Interviewer: The target is an NlpC/P60 domain-containing protein from Bacteroidota: MDCSGFTQQVARLVGIVLPRDASQQIEKGTEIGFLAEAKVSDLAFFDNEEGRITHTGVLLGNDKIIHSSGKVRIDRIDQQGIFNQELQKYTHRLRVLKNIVG

The starting antibody Fv, numbered sequentially along its heavy (H:) and light (L:) chains, is: VH: QVELVQSGAEVKKPGESLKISCKGSGYEFEVSYMGWVRQAPGKGLEWMGEILAGESLTEYSPSFQGQVTISADKSISTAYLQWSSLKASDTAMYYCAKVESQIWAIIYWGQGTLVTVSS VL: DIALTQPASVSGSPGQSITISCTGTSSNIGGGNYVSWYQQHPGKAPKLMIYEDSERPSGVSNRFSGSKSGNTASLTISGLQAEDEADYYCSSGDSSGIIIVFGGGTKLTVL

Predicted starting complex, target first:
Amino acid sequence: MDCSGFTQQVARLVGIVLPRDASQQIEKGTEIGFLAEAKVSDLAFFDNEEGRITHTGVLLGNDKIIHSSGKVRIDRIDQQGIFNQELQKYTHRLRVLKNIVG
Amino acid sequence: QVELVQSGAEVKKPGESLKISCKGSGYEFEVSYMGWVRQAPGKGLEWMGEILAGESLTEYSPSFQGQVTISADKSISTAYLQWSSLKASDTAMYYCAKVESQIWAIIYWGQGTLVTVSS
Amino acid sequence: DIALTQPASVSGSPGQSITISCTGTSSNIGGGNYVSWYQQHPGKAPKLMIYEDSERPSGVSNRFSGSKSGNTASLTISGLQAEDEADYYCSSGDSSGIIIVFGGGTKLTVL
């Protein structure tokens, strides 16, 4: 299951229908300016060097994100992006945060 | 510091059940993959499968699918490898493994549990 | 699901350099799957020596280096020492990218 398929399934569990692709999902909901203001269940979207949306995941609170990147993972997230603590590097660059529930 | 501590050696007979354990400390157990590796006497390493403990999400190597059960109890930071009916061919050293899945790497290894199955 | 191919044994003298190969296919190593290397002394658990093809964990000597080209990864040990005598295994992701696969292992003898 890819990243946007995963978020689509999670959203369905709370009664929200999301589009299939991350580039379409980013158009839903209300933008949140800072990670500190985000809540559990908010979405995070990530881009590449060309600014194209390439990844998405679901915030768990406590600076954690659950996402499907090859396999389901739980990683740290900060304002710069998803950080792999074992490898000590960012793997995805944060573009925008979205509240989809409200 | 990360530490993986496995249960002690086992001597069993064919047909018996067995559950061995691996306790992880020094990291967030429930957000990491814990895997299991078999090494038969004098043989190489074989990947068996892994679990993401917080989600109870398991992935088995095809050779071991249906042959063993991988599980975890996140409340005590412990992963398990379990057989319902041991065979003599299950005699091996079994290692637990803290996995970084993005690069297919085992970062830390447990000390191993020797399982001997003989009549 | 195809095991990675390693030579069964290699040998070298103290102070020399040796290289251990690990060959996969275009669907795994050749497709960009990262390679790791493990050292295993008799009766001990394996220890990670190289990850991400060429990175060394903290505490691993710079005498150990990794590289990858095409379908083949290589572990090079320079300045051989007696304690380097061990079994060495490579690993990577399989063609699906879901399962870890190991090489068959290489026994290094230091003469």
């Amino acid at each position: 299951m890819d990243c946007s398929g995963f978020t689509q399934q999670v959203a369905r569990l709370v009664g929200i229908v999301l589009p299939r692709d991350a580039s379409q999902q980013i158009e839903k909901g209300t933008e949140i300016g800072f990670l500190a203001e985000a809540k559990v269940s908010d979405l995070a979207f990530f881009d590449n060097e060309e600014g194209r949306i390439t990844h998405t995941g679901v915030l768990l609170g406590n600076d954690k994100i659950i996402h499907s990147s090859g396999k389901v993972r739980i990683d740290r997230i900060d304002q710069q992006g998803i950080f792999n603590q074992e490898l000590q590097k960012y793997t995805h660059r944060l573009r925008v945060l979205k509240n989809i529930v409200g | 510091q990360v530490e993986l501590v496995q249960s002690g050696a086992e001597v069993k007979k064919p047909g018996e059940s067995l559950k061995i354990s691996c306790k992880g400390s020094g990291y967030e157990f429930e957000v990491s993959y814990m895997g299991w590796v078999r090494q038969a006497p004098g043989k190489g390493l074989e990947w068996m499968g892994e679990i993401l403990a917080g989600e109870s999400l398991t992935e088995y190597s095809p050779s071991f699918q249906g042959q063993v059960t991988i599980s975890a109890d996140k409340s005590i930071s412990t992963a398990y490898l379990q057989w319902s009916s041991l065979k003599a061919s299950d005699t091996a050293m079994y290692y637990c493994a803290k996995v970084e899945s993005q690069i297919w790497a085992i970062i830390y290894w447990g000390q191993g549990t020797l399982v001997t199955v003989s009549s | 699901d195809i095991a990675l191919t390693q030579p069964a044994s290699v040998s070298g003298s103290p102070g020399q350099s040796i290289t251990i190969s690990c060959t996969g296919t275009s669907s795994n190593i050749g497709g960009g799957n990262y390679v790791s290397w493990y050292q295993q002394h008799p009766g001990k658990a394996p220890k990670l020596m190289i990850y991400e093809d060429s990175e060394r964990p903290s505490g691993v000597s710079n005498r150990f280096s990794g590289s990858k080209s095409g379908n083949t990864a290589s572990l090079t040990i320079s300045g051989l020492q007696a304690e380097d005598e061990a079994d060495y295994y490579c690993s990577s992701g399989d063609s699906s990218g879901i399962i870890i696969v190991f090489g068959g292992g290489t026994k290094l003898t230091v003469l």

Designer: All structures and binding effects here come from computation, not measurement.

Interviewer: Does H:p.Gln102His reduce binding to the target?

Designer: Yes, predicted binding falls sharply. In CDR-H3, H:Gln102 rests against the target's Arg73 and hydrogen-bonds to its Asn84. Histidine yields no reliable bound structure; perhaps its ring cannot reproduce the flexible amide's reach.

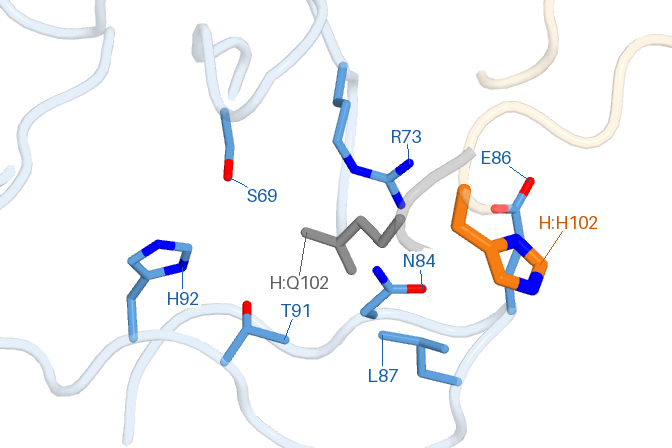
H:p.Gln102His, with the old side chain gray, the new one orange and target residues, including Arg73 and Asn84, blue. Only one of the repeated predictions is pictured each time, with dashes for its possible hydrogen bonds; only those that persist from model to model count as bonds in the text.

Interviewer: If you tried H:p.Glu100Gln, what outcome would you anticipate?

Designer: A large predicted decline. H:Glu100, also in CDR-H3, forms a salt bridge with target Arg73, hydrogen-bonds to target Asn84 and touches target Glu86 and Leu87. Similarly sized but neutral glutamine leaves the complex uncertain, suggesting the charge matters.

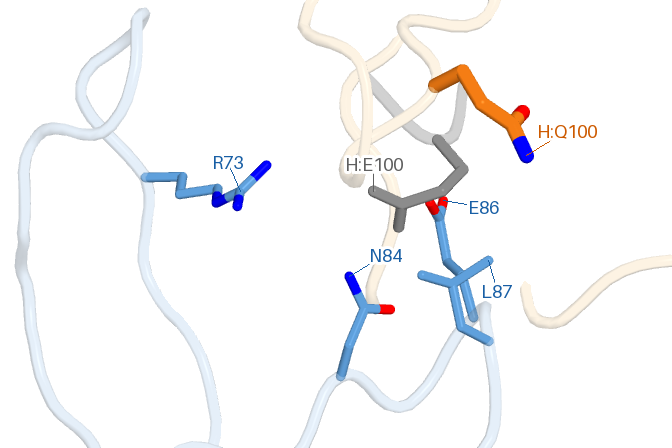
H:p.Glu100Gln beside target Arg73, Asn84, Glu86 and Leu87.

Interviewer: Might H:p.Ile107Leu make this a weaker binder?

Designer: Not weaker; it is predicted to be stronger, and becomes the reference. Both side chains at this CDR-H3 position lie against target Glu86. Leucine's branching may fit better, but the contacts don't explain the gain.

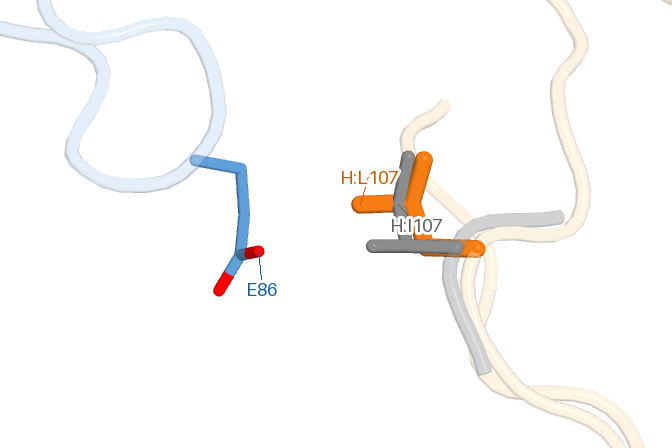
H:p.Ile107Leu beside target Glu86.

Interviewer: Does H:p.Glu50Asp reduce binding?

Designer: No, it increases predicted binding and joins H:Leu107 in the reference. Either acid at this CDR-H2 position forms a salt bridge with target Lys71. Aspartate is one carbon shorter and may hold that pairing with less flexibility.

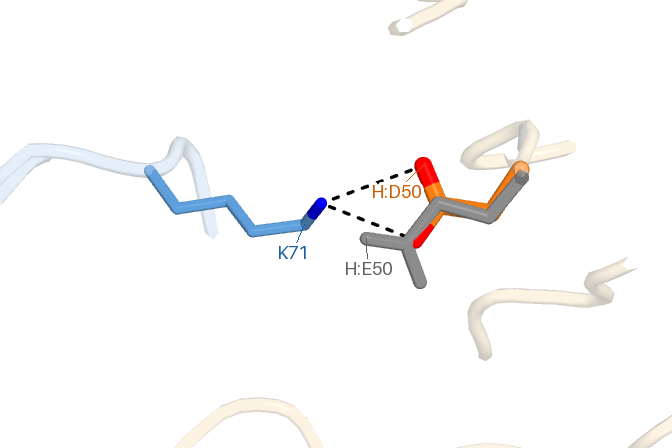
H:p.Glu50Asp beside target Lys71.

Interviewer: What would you anticipate from H:p.Asp50Gln?

Designer: A steep decline in modelled binding, with no dependable placement on the target. Glutamine cannot form the salt bridge that both acids make with target Lys71, which probably accounts for the loss.

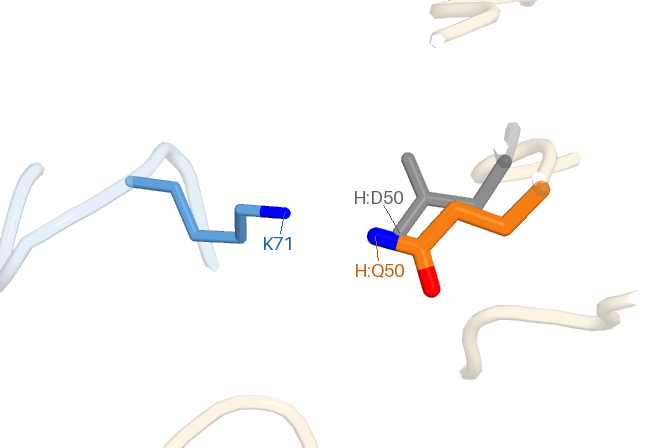
H:p.Asp50Gln beside target Lys71.

Interviewer: I wonder whether H:p.Tyr33Phe weakens the binder.

Designer: Yes, it is predicted to be much weaker. In CDR-H1, H:Tyr33 lies against target Lys71 and Val72 and hydrogen-bonds to the latter's backbone. Phenylalanine keeps the ring but gives no trustworthy complex, pointing to the missing hydroxyl.

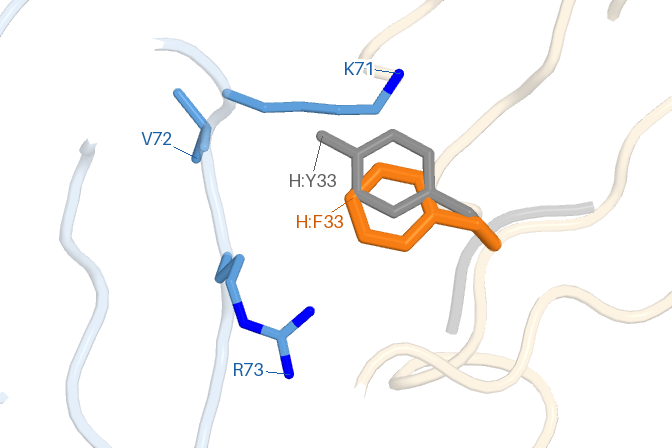
H:p.Tyr33Phe overlaid on the reference pose, with target Lys71, Val72 and Arg73.

Interviewer: Does H:p.Glu28Trp reduce binding?

Designer: Yes, greatly, in the prediction. H:Glu28 in CDR-H1 makes a salt bridge with target Lys64, whereas bulky, neutral tryptophan finds no lasting contact. H:Glu55 also loses its contact with target Ile66, so the disturbance appears to spread.

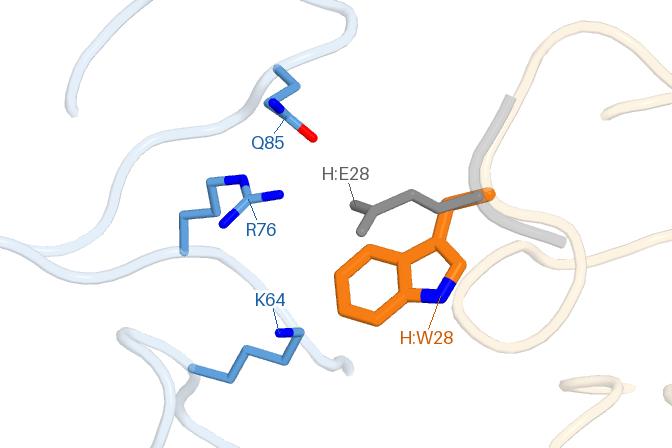
H:p.Glu28Trp beside target Lys64, Arg76 and Gln85.

Interviewer: If you tried H:p.Tyr33Glu, what would you expect?

Designer: A large computed decline. Glutamate still touches target Lys71 and adds a salt bridge with target Arg73, while H:Leu52 gains contact with that arginine and L:Ile99 with that lysine. But tyrosine's packing and hydrogen bond with target Val72 disappear, as does the hydrogen bond from the L:Ile98 backbone to target Lys71. The new contacts apparently cannot compensate.

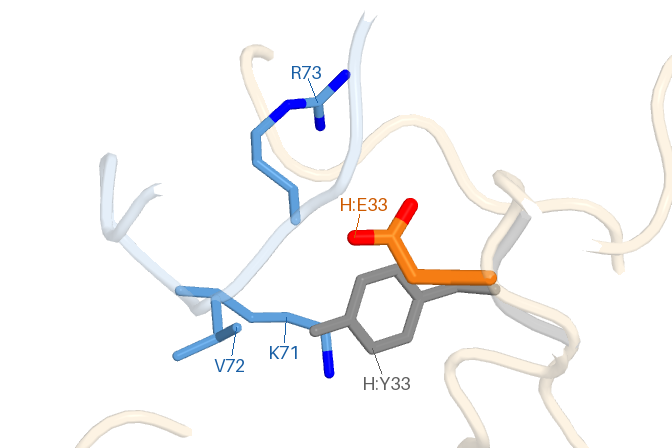
H:p.Tyr33Glu beside target Lys71, Val72 and Arg73.

Interviewer: Can you tell me whether H:p.Ser101Gly makes a weaker binder?

Designer: Yes, far weaker as modelled. H:Ser101 in CDR-H3 touches target Lys71 and hydrogen-bonds to target Arg73. With glycine the binding arrangement is unclear; it removes the hydroxyl and may also loosen the loop.

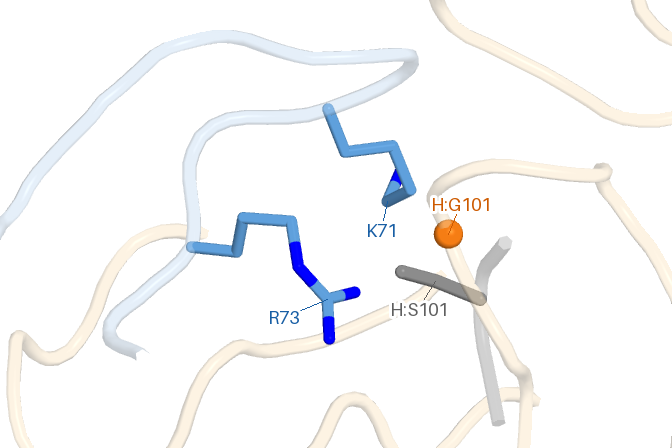
H:p.Ser101Gly beside target Lys71 and Arg73.

Interviewer: Does H:p.Glu100Asp reduce binding?

Designer: Yes, predicted binding drops substantially. Aspartate keeps the salt bridge with target Arg73 and the hydrogen bond to target Asn84, but no longer reaches target Leu87. Charge alone seems insufficient: the shortening that helps at heavy position 50 hurts here.

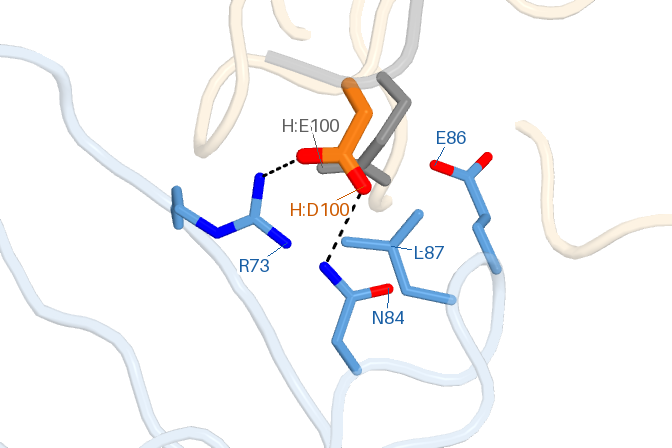
H:p.Glu100Asp beside target Arg73, Asn84, Glu86 and Leu87.

Interviewer: What outcome would you anticipate for H:p.Ser101Ala?

Designer: A marked predicted decline. Alanine preserves the contact with target Lys71 but loses the hydrogen bond to target Arg73. Together with the glycine variant, this suggests that serine's hydroxyl is the important feature.

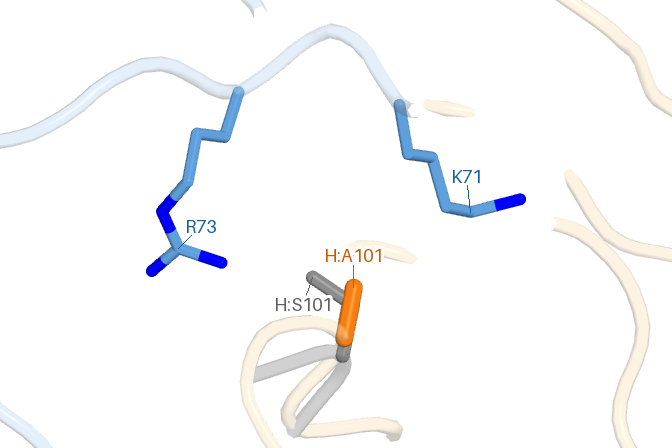
H:p.Ser101Ala beside target Lys71 and Arg73.

Interviewer: Might L:p.Glu52Gln make the binder weaker?

Designer: Yes, it is expected to be much weaker. L:Glu52 in CDR-L2 forms a salt bridge with target Lys89. The neutral amide gives no settled complex, so this charge pair is probably an important anchor.

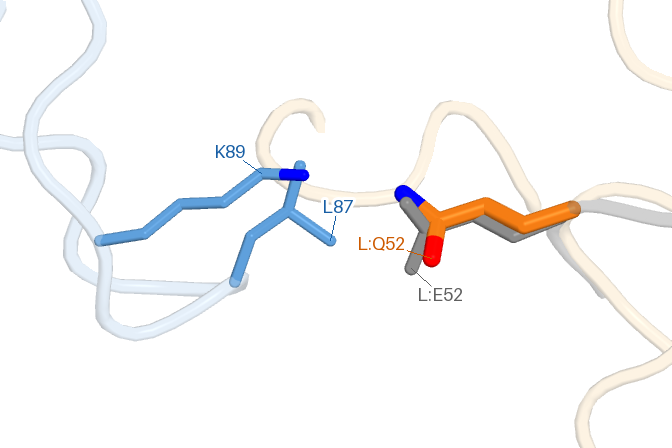
L:p.Glu52Gln overlaid on the reference pose, with target Leu87 and Lys89.

Interviewer: Does H:p.Glu100Tyr reduce binding?

Designer: Yes, computed binding falls steeply, and the antibody cannot be placed reliably. Tyrosine brings a large, uncharged ring where glutamate engages target Arg73, Asn84 and Leu87. All three replacements here fit a need for both negative charge and glutamate's length.

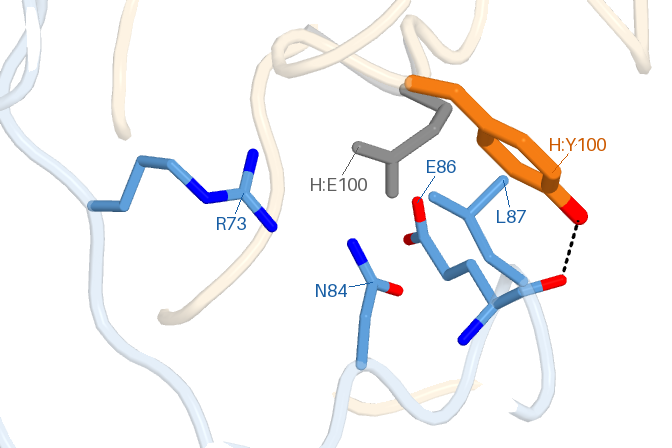
H:p.Glu100Tyr beside target Arg73, Asn84, Glu86 and Leu87.

Interviewer: If you tried H:p.Ile103Met, what would you anticipate?

Designer: A large decline in predicted binding. H:Ile103 in CDR-H3 makes a hydrophobic contact with target Leu87. Methionine is also nonpolar, yet leaves the bound structure in doubt. Isoleucine's compact, branched shape may suit this spot better than a flexible chain.

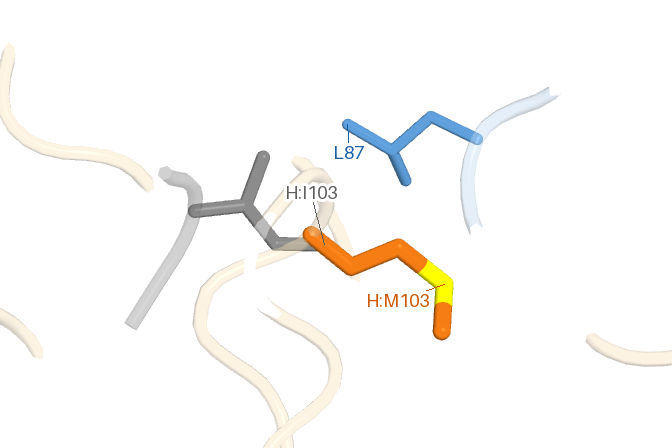
H:p.Ile103Met overlaid on the reference pose, with target Leu87.

Interviewer: I wonder whether H:p.Glu28Arg gives a weaker binder.

Designer: Yes, far weaker by prediction, with no convincing bound arrangement. Arginine puts a positive charge where glutamate pairs with target Lys64. Repulsion may contribute, though the tryptophan variant suggests that losing the acid is costly anyway.

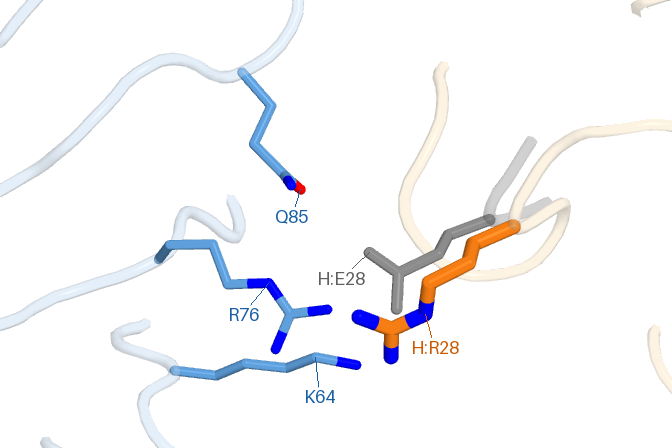
H:p.Glu28Arg overlaid on the reference pose, with target Lys64, Arg76 and Gln85.

Interviewer: Does H:p.Glu55Ile reduce binding?

Designer: No, predicted binding increases, and this variant becomes the reference. In CDR-H2, H:Glu55 lies against target Ile66 and Ile74. Isoleucine only grazes those two and the target's Leu13, Val14 and Val72, while H:Ser101 loses its contact with target Lys71. Tighter packing therefore seems an unlikely explanation; the benefit may come from removing a charge from a hydrophobic patch.

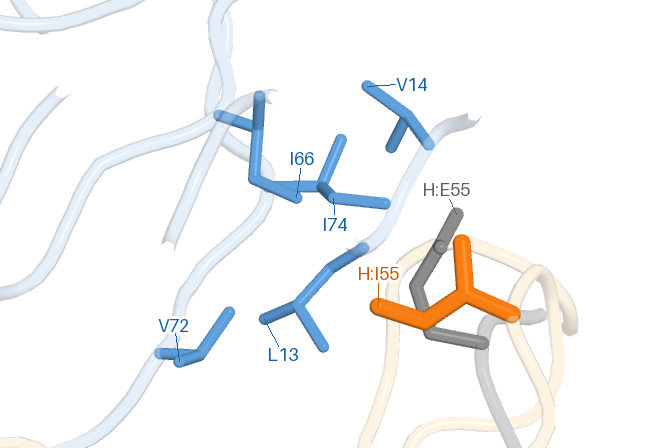
H:p.Glu55Ile beside target Leu13, Val14, Ile66, Val72 and Ile74.

Interviewer: What would you expect from H:p.Leu107Tyr?

Designer: A severe decline in modelled binding. Leucine rests against target Glu86, but tyrosine keeps no stable contact, and its bulk seems to rearrange CDR-H3. The backbones of H:Ser101 and H:Gln102 gain hydrogen bonds to target Glu86, but H:Lys98 loses its salt bridge with that residue. H:Glu100 sits near the same acid, a likely repulsion, and loses its bonds to target Arg73 and Asn84.

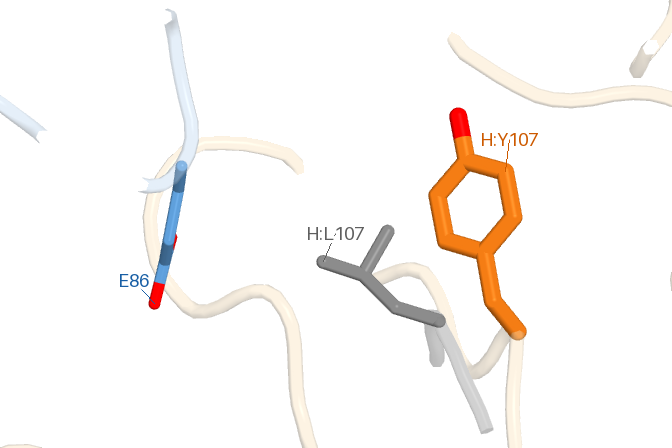
H:p.Leu107Tyr beside target Glu86.

Interviewer: Which design ranks best overall?

Designer: The one carrying H:p.Glu50Asp/H:p.Glu55Ile/H:p.Ile107Leu, which has a confidently modelled interface and is predicted to bind far better than the start: VH: QVELVQSGAEVKKPGESLKISCKGSGYEFEVSYMGWVRQAPGKGLEWMGDILAGISLTEYSPSFQGQVTISADKSISTAYLQWSSLKASDTAMYYCAKVESQIWAILYWGQGTLVTVSS VL: DIALTQPASVSGSPGQSITISCTGTSSNIGGGNYVSWYQQHPGKAPKLMIYEDSERPSGVSNRFSGSKSGNTASLTISGLQAEDEADYYCSSGDSSGIIIVFGGGTKLTVL

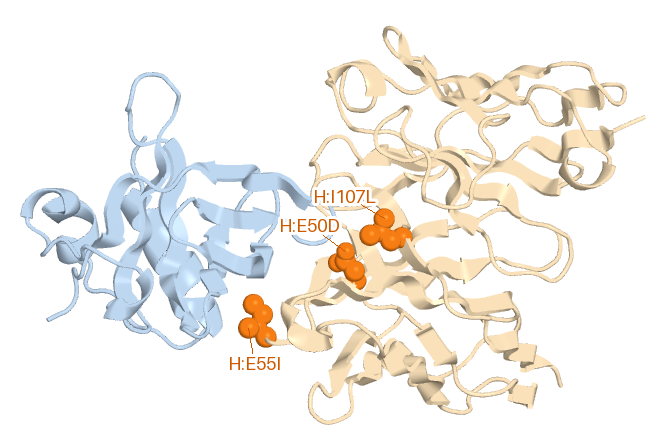
The whole final complex, with the target pale blue, the binder pale orange and side chains that differ from the start as orange spheres.

Interviewer: What does this target want from a binder?

Designer: The predictions favor acids facing its basic residues: H:Glu28 for target Lys64 and Arg76, H:Asp50 for target Lys71, H:Glu100 for target Arg73 and L:Glu52 for target Lys89. Length counts too, with the shorter acid preferred at heavy position 50 and the longer at 100. H:Lys98 supplies the reverse pairing with target Glu86.

They also favor the hydrogen-bonding groups of H:Tyr33, H:Ser101 and H:Gln102, which meet the target's Val72 backbone, Arg73 and Asn84, respectively. Branched nonpolar side chains fare best in three places: H:Ile103 against target Leu87, H:Leu107 against target Glu86, and H:Ile55 near the hydrophobic patch. They argue against neutralizing or reversing the paired acids, removing either hydroxyl, using methionine at heavy position 103, or putting aromatic rings at heavy positions 28, 100, 102 and 107.